# Mutating a minibinder against the lipoprotein Blc

The target is the outer membrane lipoprotein Blc from Ignatzschineriaceae.

Target sequence: MRKLLLSLVLGGFVTLGQMASASDVKAVTDFDSQRYLGQWYEIARLPNFFQEKCVGDIAAKYHREGEGIAVVNRCRVADGKMDVATGFATLENSSGSELKVTFLPRYLRWVPFTKGDYWVLRIDPDYQISLVGDPDRKYLWLLSRTPTLPAEVIKDYLNSAKEMGYQLDNIIYTQNSVGDQQ

Starting binder sequence: SLSDEEAAALVEQFEKELSESKDPKAQQMAPNVKEIVRGAAAHSPELLRVLLRIVVILYRAWKRIQAGKGGMSPEDRVEYFPLLPDLHRAANN

Structure prediction before any mutation:
């Protein structure tokens, strides 16, 4: 991930890539968080600090815990082992399309600014494919109930992220064992 | 930058100031700070080290709020945010 420090008030550098209008990042308004529970495979993502170790076979499982959502993430790491991380999500709007997620243990969750935004940006009517990001365009995931998706479906969903102003030059397509290509 | 001993001393001072405060909200925070530090120490030296520095910055922010100067200073924000990935890594090892 590359940051432009410049400020930049030199303005011209920062604004040059914004000739095309992009819509704001916006979570879906018609959403049922109960239907969203269960397992999601990662199909694609933008690079992020939390997943630097992950090489493939990436999935999340969501289940209700109290008034929030328990998160269990797993991924295969370089030595072939599965790494598991547990987290917790709180609903930030009534439908649950805007979540705050932490992977800190409960006694550390009071620390300010440690939760990440998890906004469902697009979801199909059958809750099989989900595009997830944050309002600052820092994170992006394409998730699916299946470990692979057809290329045209992937392109269509990632185009929705482009329309919201995401830069996808560094997008990672996740290597799930069923979808491995030789 | 603070040594581990300096950070621990400042956190102990914060705990004391919170417990002696007449503000009921601050008094409620004092046992939480103490318990959190104890838990981090039991977890690992790395978690304790990171957490102590986080808590020192929060102490400075609290003092600024008491003085009417707003919360975390720009200098403290520069120090604070890089600690958060470190906290995450240390807490989950």
């Amino acid at each position: 991930m590359r940051k432009l420090l410049l400020s930049l008030v030199l303005g011209g550098f920062v604004t040059l890539g914004q000739m095309a209008s992009a819509s704001d990042v916006k979570a879906v308004t018609d959403f049922d968080s109960q239907r969203y529970l269960g397992q999601w495979y990662e199909i694609a993502r933008l690079p992020n600090f939390f997943q630097e170790k992950c090489v493939g076979d990436i999935a999340a499982k969501y289940h209700r815990e109290g008034e929030g959502i328990a998160v269990v993430n797993r991924c295969r790491v370089a030595d072939g082992k599965m790494d598991v991380a547990t987290g917790f999500a709180t609903l930030e709007n009534s439908s649950g399309s805007e979540l705050k997620v932490t992977f800190l243990p409960r006694y550390l969750r009071w620390v300010p600014f440690t939760k990440g935004d998890y906004w469902v940006l697009r979801i199909d009517p059958d809750y099989q494919i989900s595009l997830v990001g944050d309002p600052d365009r820092k994170y992006l995931w394409l998730l699916s109930r299946t470990p692979t998706l057809p290329a045209e479906v992937i392109k269509d969903y990632l185009n929705s992220a482009k329309e919201m102003g995401y830069q996808l030059d560094n997008i990672i397509y996740t290597q799930n064992s069923v979808g491995d290509q030789q | 930058s603070l040594s581990d001993e300096e950070a621990a001393a400042l956190v102990e001072q914060f705990e004391k100031e919170l417990s002696e405060s007449k503000d009921p909200k601050a008094q409620q925070m004092a046992p939480n700070v103490k318990e959190i530090v104890r838990g981090a120490a039991a977890h690992s030296p790395e978690l304790l080290r990171v957490l102590l520095r986080i808590v020192v910055i929060l102490y400075r922010a609290w003092k600024r709020i008491q003085a009417g100067k707003g919360g975390m200073s720009p200098e403290d924000r520069v120090e604070y945010f890089p600690l958060l990935p470190d906290l995450h890594r240390a807490a989950n090892n």

Every structure here is computed, and every gain, loss or tie is a prediction rather than a measurement.

## 1. How does the binder fare with L87W+H88W?

It is less likely to bind, by the model, so the starting design remains the current lead. Both positions lie in the binder's helix 4, where L87 packs against target L104 and V111, and H88 against target F50 and L104. W87 also reaches target L108, while W88 trades L104 for F49.

The binder shifts, bringing its M29, N32 and V33 onto target W110, but its L47 and L51 leave target L108 and its L84 leaves target T114. Two bulky rings may be more than this surface can take without displacing other contacts.

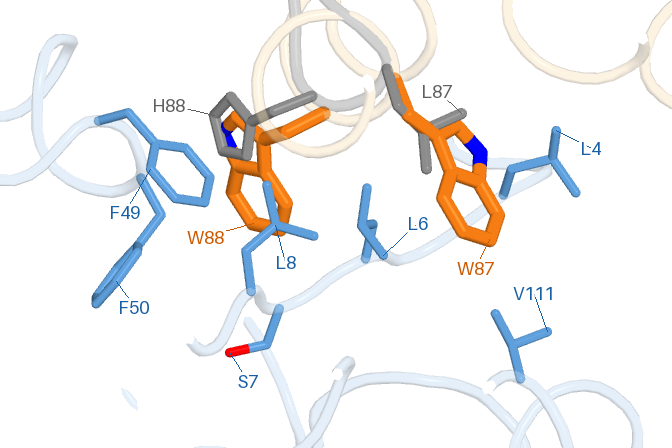
L87W+H88W near target F49, F50 and V111, with old side chains in gray, new ones in orange and target residues in blue. Here and below, any dashes link polar atoms that lie close in one sampled model; the discussion ignores those that don't recur across predictions.

## 2. What comes of L51M+Y80I?

The pair scores below the current lead. In the binder's helix 3, L51 rests on target L108 and W110, and in helix 4, Y80 makes a hydrogen bond to the backbone of target P112. The variant docks differently, with M51 on target Y107 and I80 only grazing target L104. Isoleucine has no side-chain hydrogen bond to offer, which may matter, although either mutation could be responsible.

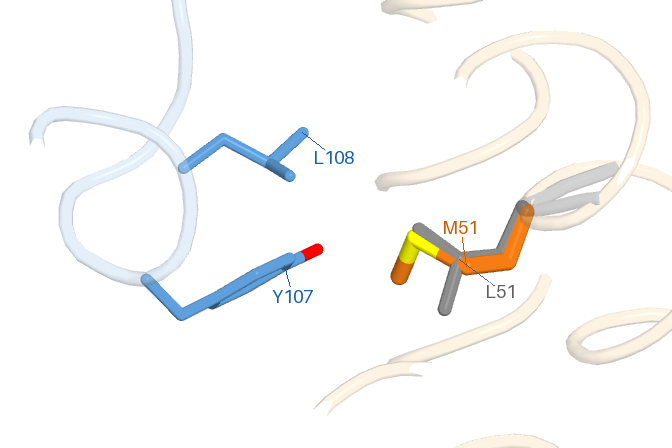
L51M beside target Y107 and L108.

## 3. What happens with L58A+Y80R?

The calculation strongly disfavors it. Binder L58, in helix 3, normally covers target W110 and P112, close to where binder Y80 makes its hydrogen bond. After the mutations, the model cannot place the binder with confidence. Alanine removes most of a nonpolar side chain and arginine brings a charge to an oily loop, so both are plausible causes.

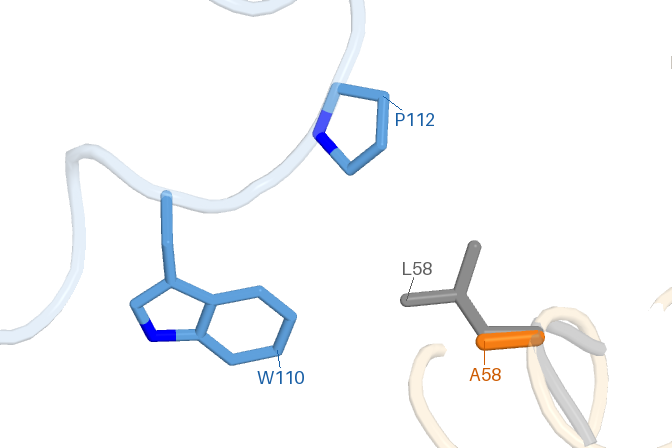
L58A with target W110 and P112.

## 4. Where does L58F+F81Y leave the design?

It falls below the current lead. At binder position 58, phenylalanine keeps target P112 but exchanges W110 for V111. Binder F81, in helix 4, lies against target F113, whereas Y81 finds no lasting partner. The pose shifts, and binder L84 loses target T114. Even mutations that stay nonpolar or aromatic seem able to upset the fit along this loop, though their separate effects are unknown.

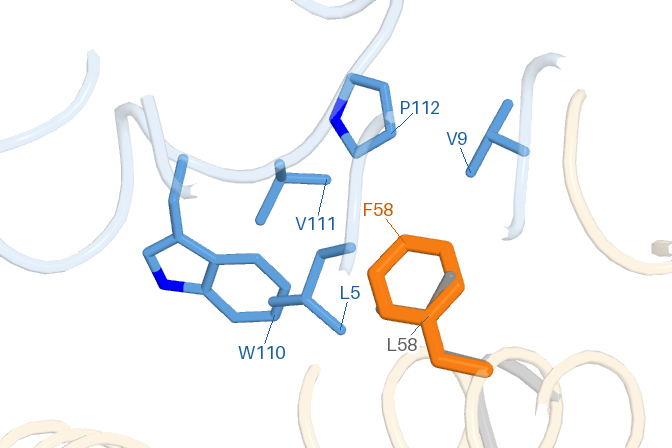
L58F near target W110, V111 and P112.

## 5. What does L84I do?

It scores about level with the current lead and is not kept. L84, in the binder's helix 4, touches target F113 and T114, and isoleucine retains only T114. As the binder shifts, I36 in its helix 2 picks up target Y107. The contact between position 84 and target F113 appears dispensable, or at least replaceable.

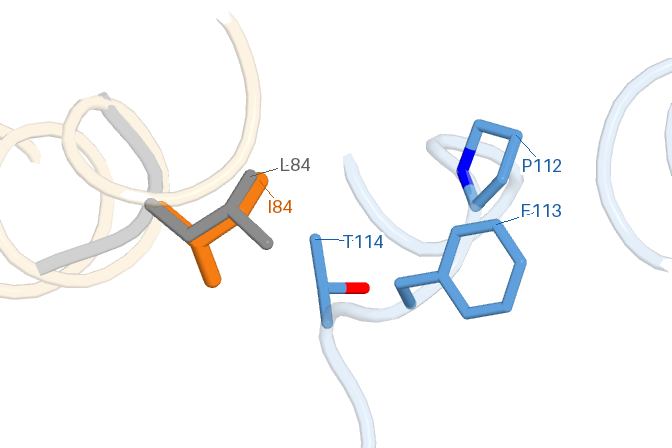
L84I alongside target P112, F113 and T114.

## 6. How does the model respond to I54Q+L84F?

This variant is far less likely to bind, by the model. In the current lead, I54 of helix 3 only brushes target V111, while binder L84 sits on target F113 and T114. No reliable complex emerges for the variant. Glutamine may put a polar group where the helices need nonpolar packing, or phenylalanine may be too large for position 84.

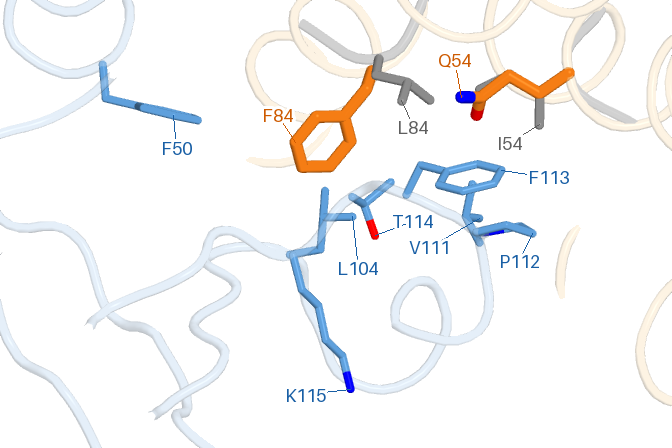
I54Q+L84F with target V111, P112, F113 and T114.

## 7. What is the effect of L58P+H88N?

The variant scores far below the current lead. Binder L58 ordinarily meets target W110 and P112, and binder H88 meets target F50 and L104, but the new complex is too uncertain for its contacts to be read. Proline lacks the backbone NH that a helix relies on, so it could distort helix 3. Asparagine is also a polar partner for a nonpolar patch, and the trial cannot separate these effects.

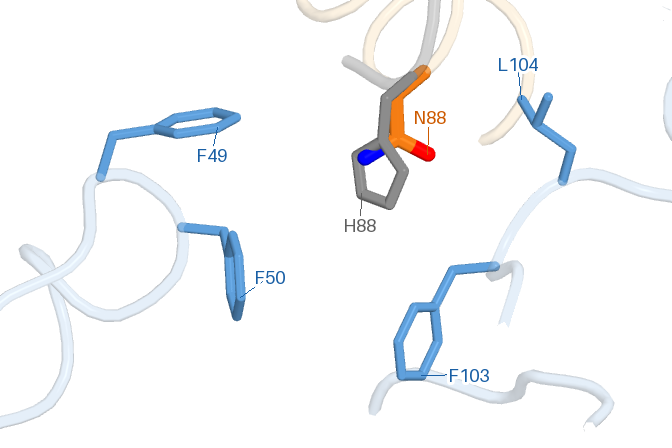
H88N near target F49, F50, F103 and L104.

## 8. What follows from L87R?

It is heavily disfavored by the calculation. Binder L87 packs against target L104 and V111, and with arginine in its place no dependable pose is found. Since this is the only mutation, the loss belongs to position 87. The likely reason is the cost of burying a charge against side chains that cannot pair with it.

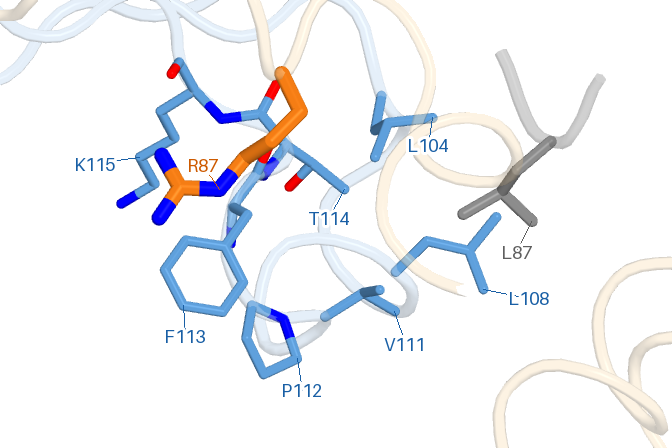
L87R among target L104, L108 and V111.

## 9. How does A91M compare with the current lead?

By the model, it is less likely to bind. A91, near the end of the binder's helix 4, touches target P105, and the longer methionine reaches target L108 as well. The pose shifts, however, and binder L87 comes away from target V111. An added contact evidently does not guarantee a better overall fit.

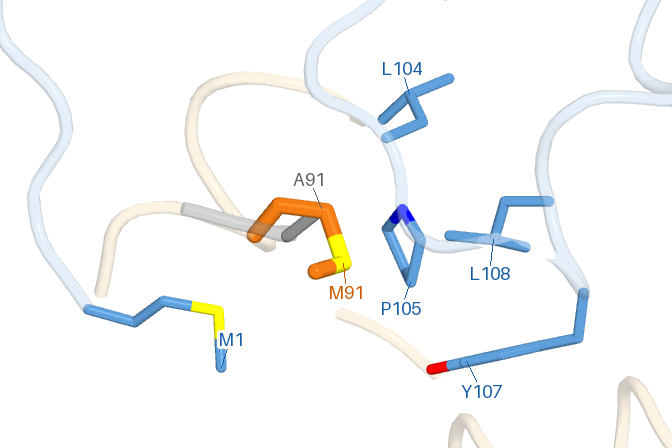
A91M close to target L104, P105 and L108.

## 10. What does the calculation make of L47F+R89H?

It disfavors the pair. Both binder positions keep their partners, with F47 in helix 3 on target L108 and H89 in helix 4 on target F49.

The differences lie elsewhere in the shifted complex. Binder M29 and N32 gain target W110, and N32 also gains Y107, while binder I36, L84 and L87 lose target W110, T114 and V111, respectively. The new ring at 47 or the shorter side chain at 89 may seat the helices less well.

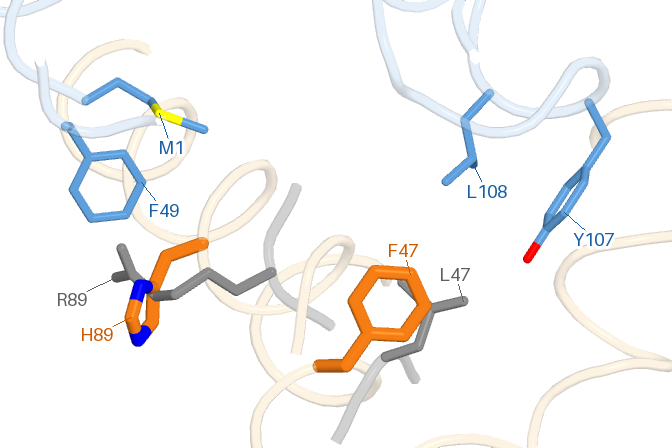
L47F+R89H with target F49, Y107 and L108.

## 11. How does A40Y+Y80F turn out?

It lands far below the current lead. A40, in the binder's helix 2, makes only glancing contact with target Y107, while binder Y80 bonds to the backbone of target P112. The variant has no trustworthy pose. Phenylalanine keeps the ring at 80 but lacks the hydroxyl, which fits a role for that hydrogen bond. Crowding by the much larger residue at 40 could also explain the result.

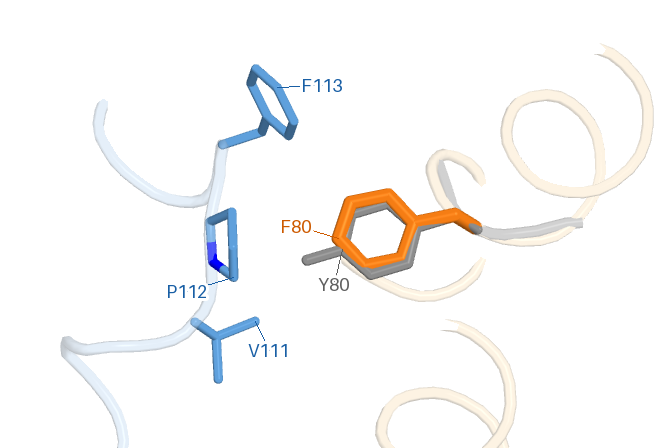
Y80F next to target V111, P112 and F113.

## 12. What changes with I54Y+F81L?

Binding becomes much less likely, by the model. Binder I54 starts at the edge of target V111, and binder F81 against target F113, but the variant's placement is unresolved. Tyrosine may not fit the space that isoleucine fills, and leucine gives up ring-to-ring packing with the target. Neither explanation is tested alone.

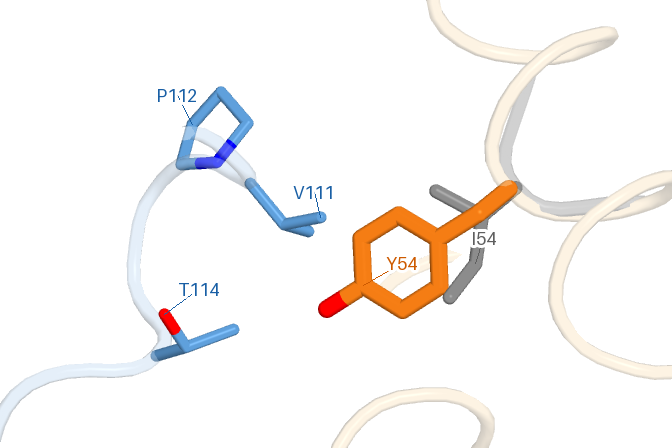
I54Y near target V111, P112 and T114.

## 13. What does the model say about A91F?

The calculation is roughly neutral, and the current lead stays. Binder F91 keeps alanine's contact with target P105 and adds L104. In the shifted pose, binder V33 gains target W110 and binder E35 and I36 gain target Y107, while binder L84 and L87 lose target T114 and V111.

These gains and losses may cancel. Because phenylalanine is tolerated here and methionine is disfavored, size alone does not explain position 91.

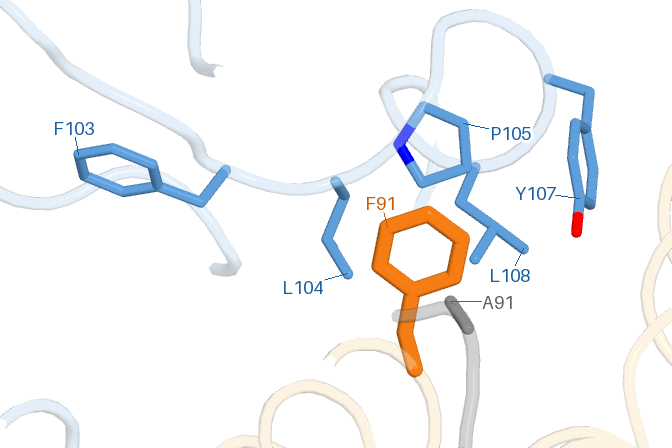
A91F beside target L104, P105 and L108.

## 14. What results from L84V+H88V?

The pair is favored by the calculation and becomes the current lead. Binder V84 holds target T114 and lets go of F113, which binder Y80 now packs against. Binder V88 keeps both of histidine's partners, target F50 and L104.

Valine is compact and nonpolar, so it may suit the patch at 88 better than histidine, and it may leave Y80 more room at 84. The gain belongs to the two mutations together.

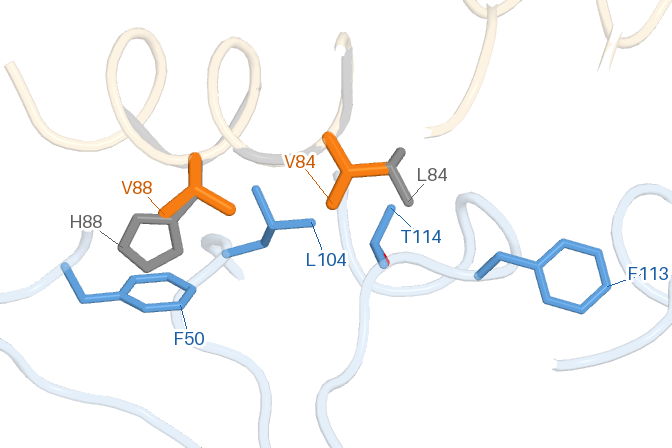
L84V+H88V with target F50, L104, F113 and T114.

## 15. How does the current lead take M29K+N92L?

It is about as likely to bind as before, by the model, and neither mutation is kept. Position 29, in the binder's helix 2, has no persistent target contact as methionine or lysine. At the end of helix 4, L92 gives up asparagine's hydrogen bond to the backbone of target F103 and only skims target A85 and F103. The pose shifts and binder A91 leaves target P105. The tie suggests that these contacts at the rim are not essential.

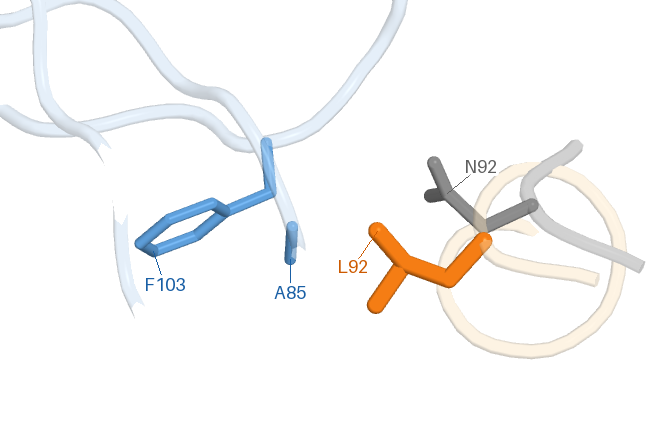
N92L near target A85 and F103.

## 16. What is the outcome of F14V?

The variant scores about the same as the current lead and is set aside. Position 14 lies in the binder's helix 1, and neither side chain consistently touches the target. The pose moves, but the tie is unsurprising for a position outside the interface.

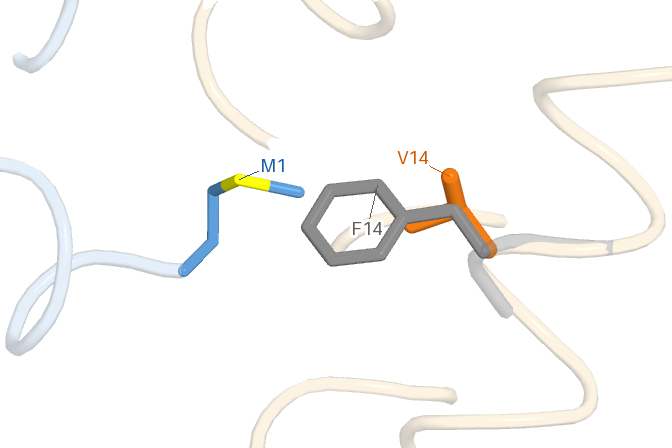
F14V with target M1.

## 17. Where does A30Y+P85K stand?

It scores above the current lead and takes its place. Binder position 30, in helix 2, has no stable target contact before or after, and K85, in helix 4, packs against target F49 as proline does. Nearby in helix 2, binder M29 gains target W110 and binder I36 gains target V111.

Removing proline may make helix 4 more regular, and tyrosine may adjust how helix 2 sits. Either could account for the gain.

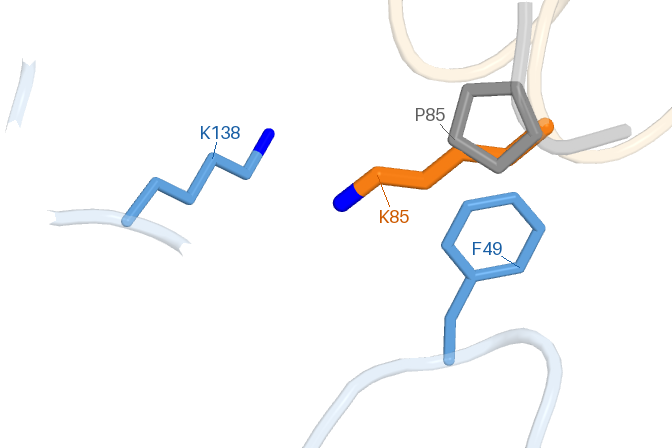
P85K with target F49 and K138.

## 18. What happens with K85E?

The binder is more likely to bind, by the model, and this variant becomes the current lead. Binder E85 still packs against target F49, while binder I36 loses target V111. These contacts do not explain the gain. Lysine and glutamate both offer a short stretch of hydrocarbon to the ring, so the local electrostatics may simply prefer a negative charge.

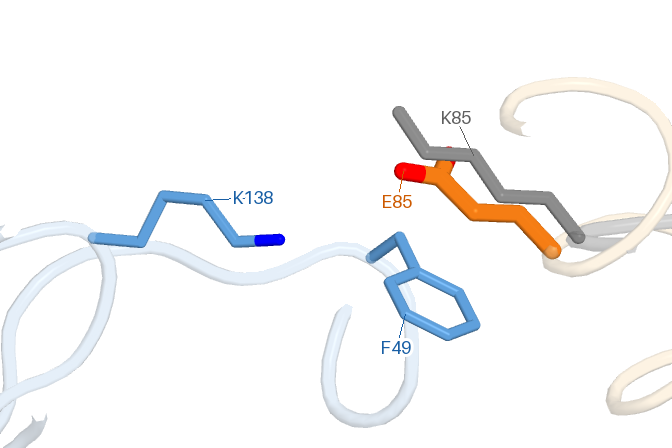
K85E with target F49 and K138.

## The resulting design and what Blc asks of a binder

The best design carries A30Y+L84V+P85E+H88V. It scores far above the starting binder, and its interface is predicted with confidence.

Final binder sequence: SLSDEEAAALVEQFEKELSESKDPKAQQMYPNVKEIVRGAAAHSPELLRVLLRIVVILYRAWKRIQAGKGGMSPEDRVEYFPLVEDLVRAANN

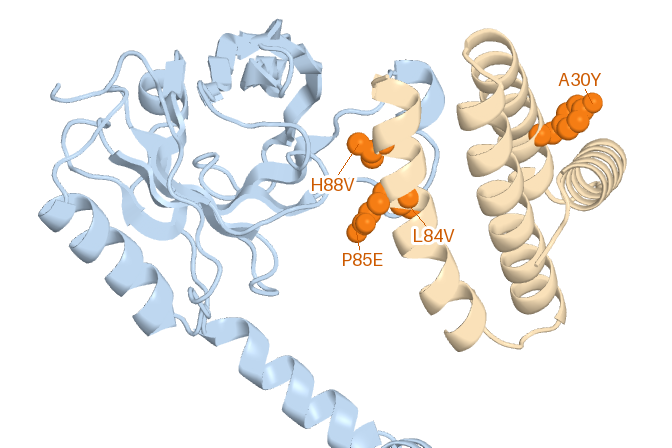
The whole final complex, with the target in pale blue, the binder in pale orange and side chains that differ from the start as orange spheres.

The predictions favor a largely nonpolar face of modest-sized side chains, fitted to the target's exposed loops and its helical Y107 and L108. In the binder's helix 2, M29, N32, V33 and I36 gather around target W110, and E35 meets target Y107. Binder I36, L47 and L51 cover target L108, and binder L58 rests on target P112.

In the binder's helix 4, the model favors leucine at 87 against target L104, and valines at 84 and 88, the first on target T114 and the second on target F49 and L104. Binder Y80 and F81 pack against target F113, with Y80 also bonding to the backbone of target P112. Every variant that replaces binder I54, L58, Y80 or F81 is disfavored, though always with a second mutation present.

Charge appears to suit the rim. Glutamate is favored over lysine at binder position 85, and binder R89 packs on target F49 while forming a salt bridge with target E52. Binder A91 on target P105 and binder N92, bonded to the backbone of target F103, complete the edge, where some substitutions are neutral and none tried improves the prediction.

The calculations argue most directly against arginine at binder position 87 and methionine at 91. With less certainty, they also argue against proline within helix 3, losing the tyrosine at 80, and forcing large rings into the middle of the interface.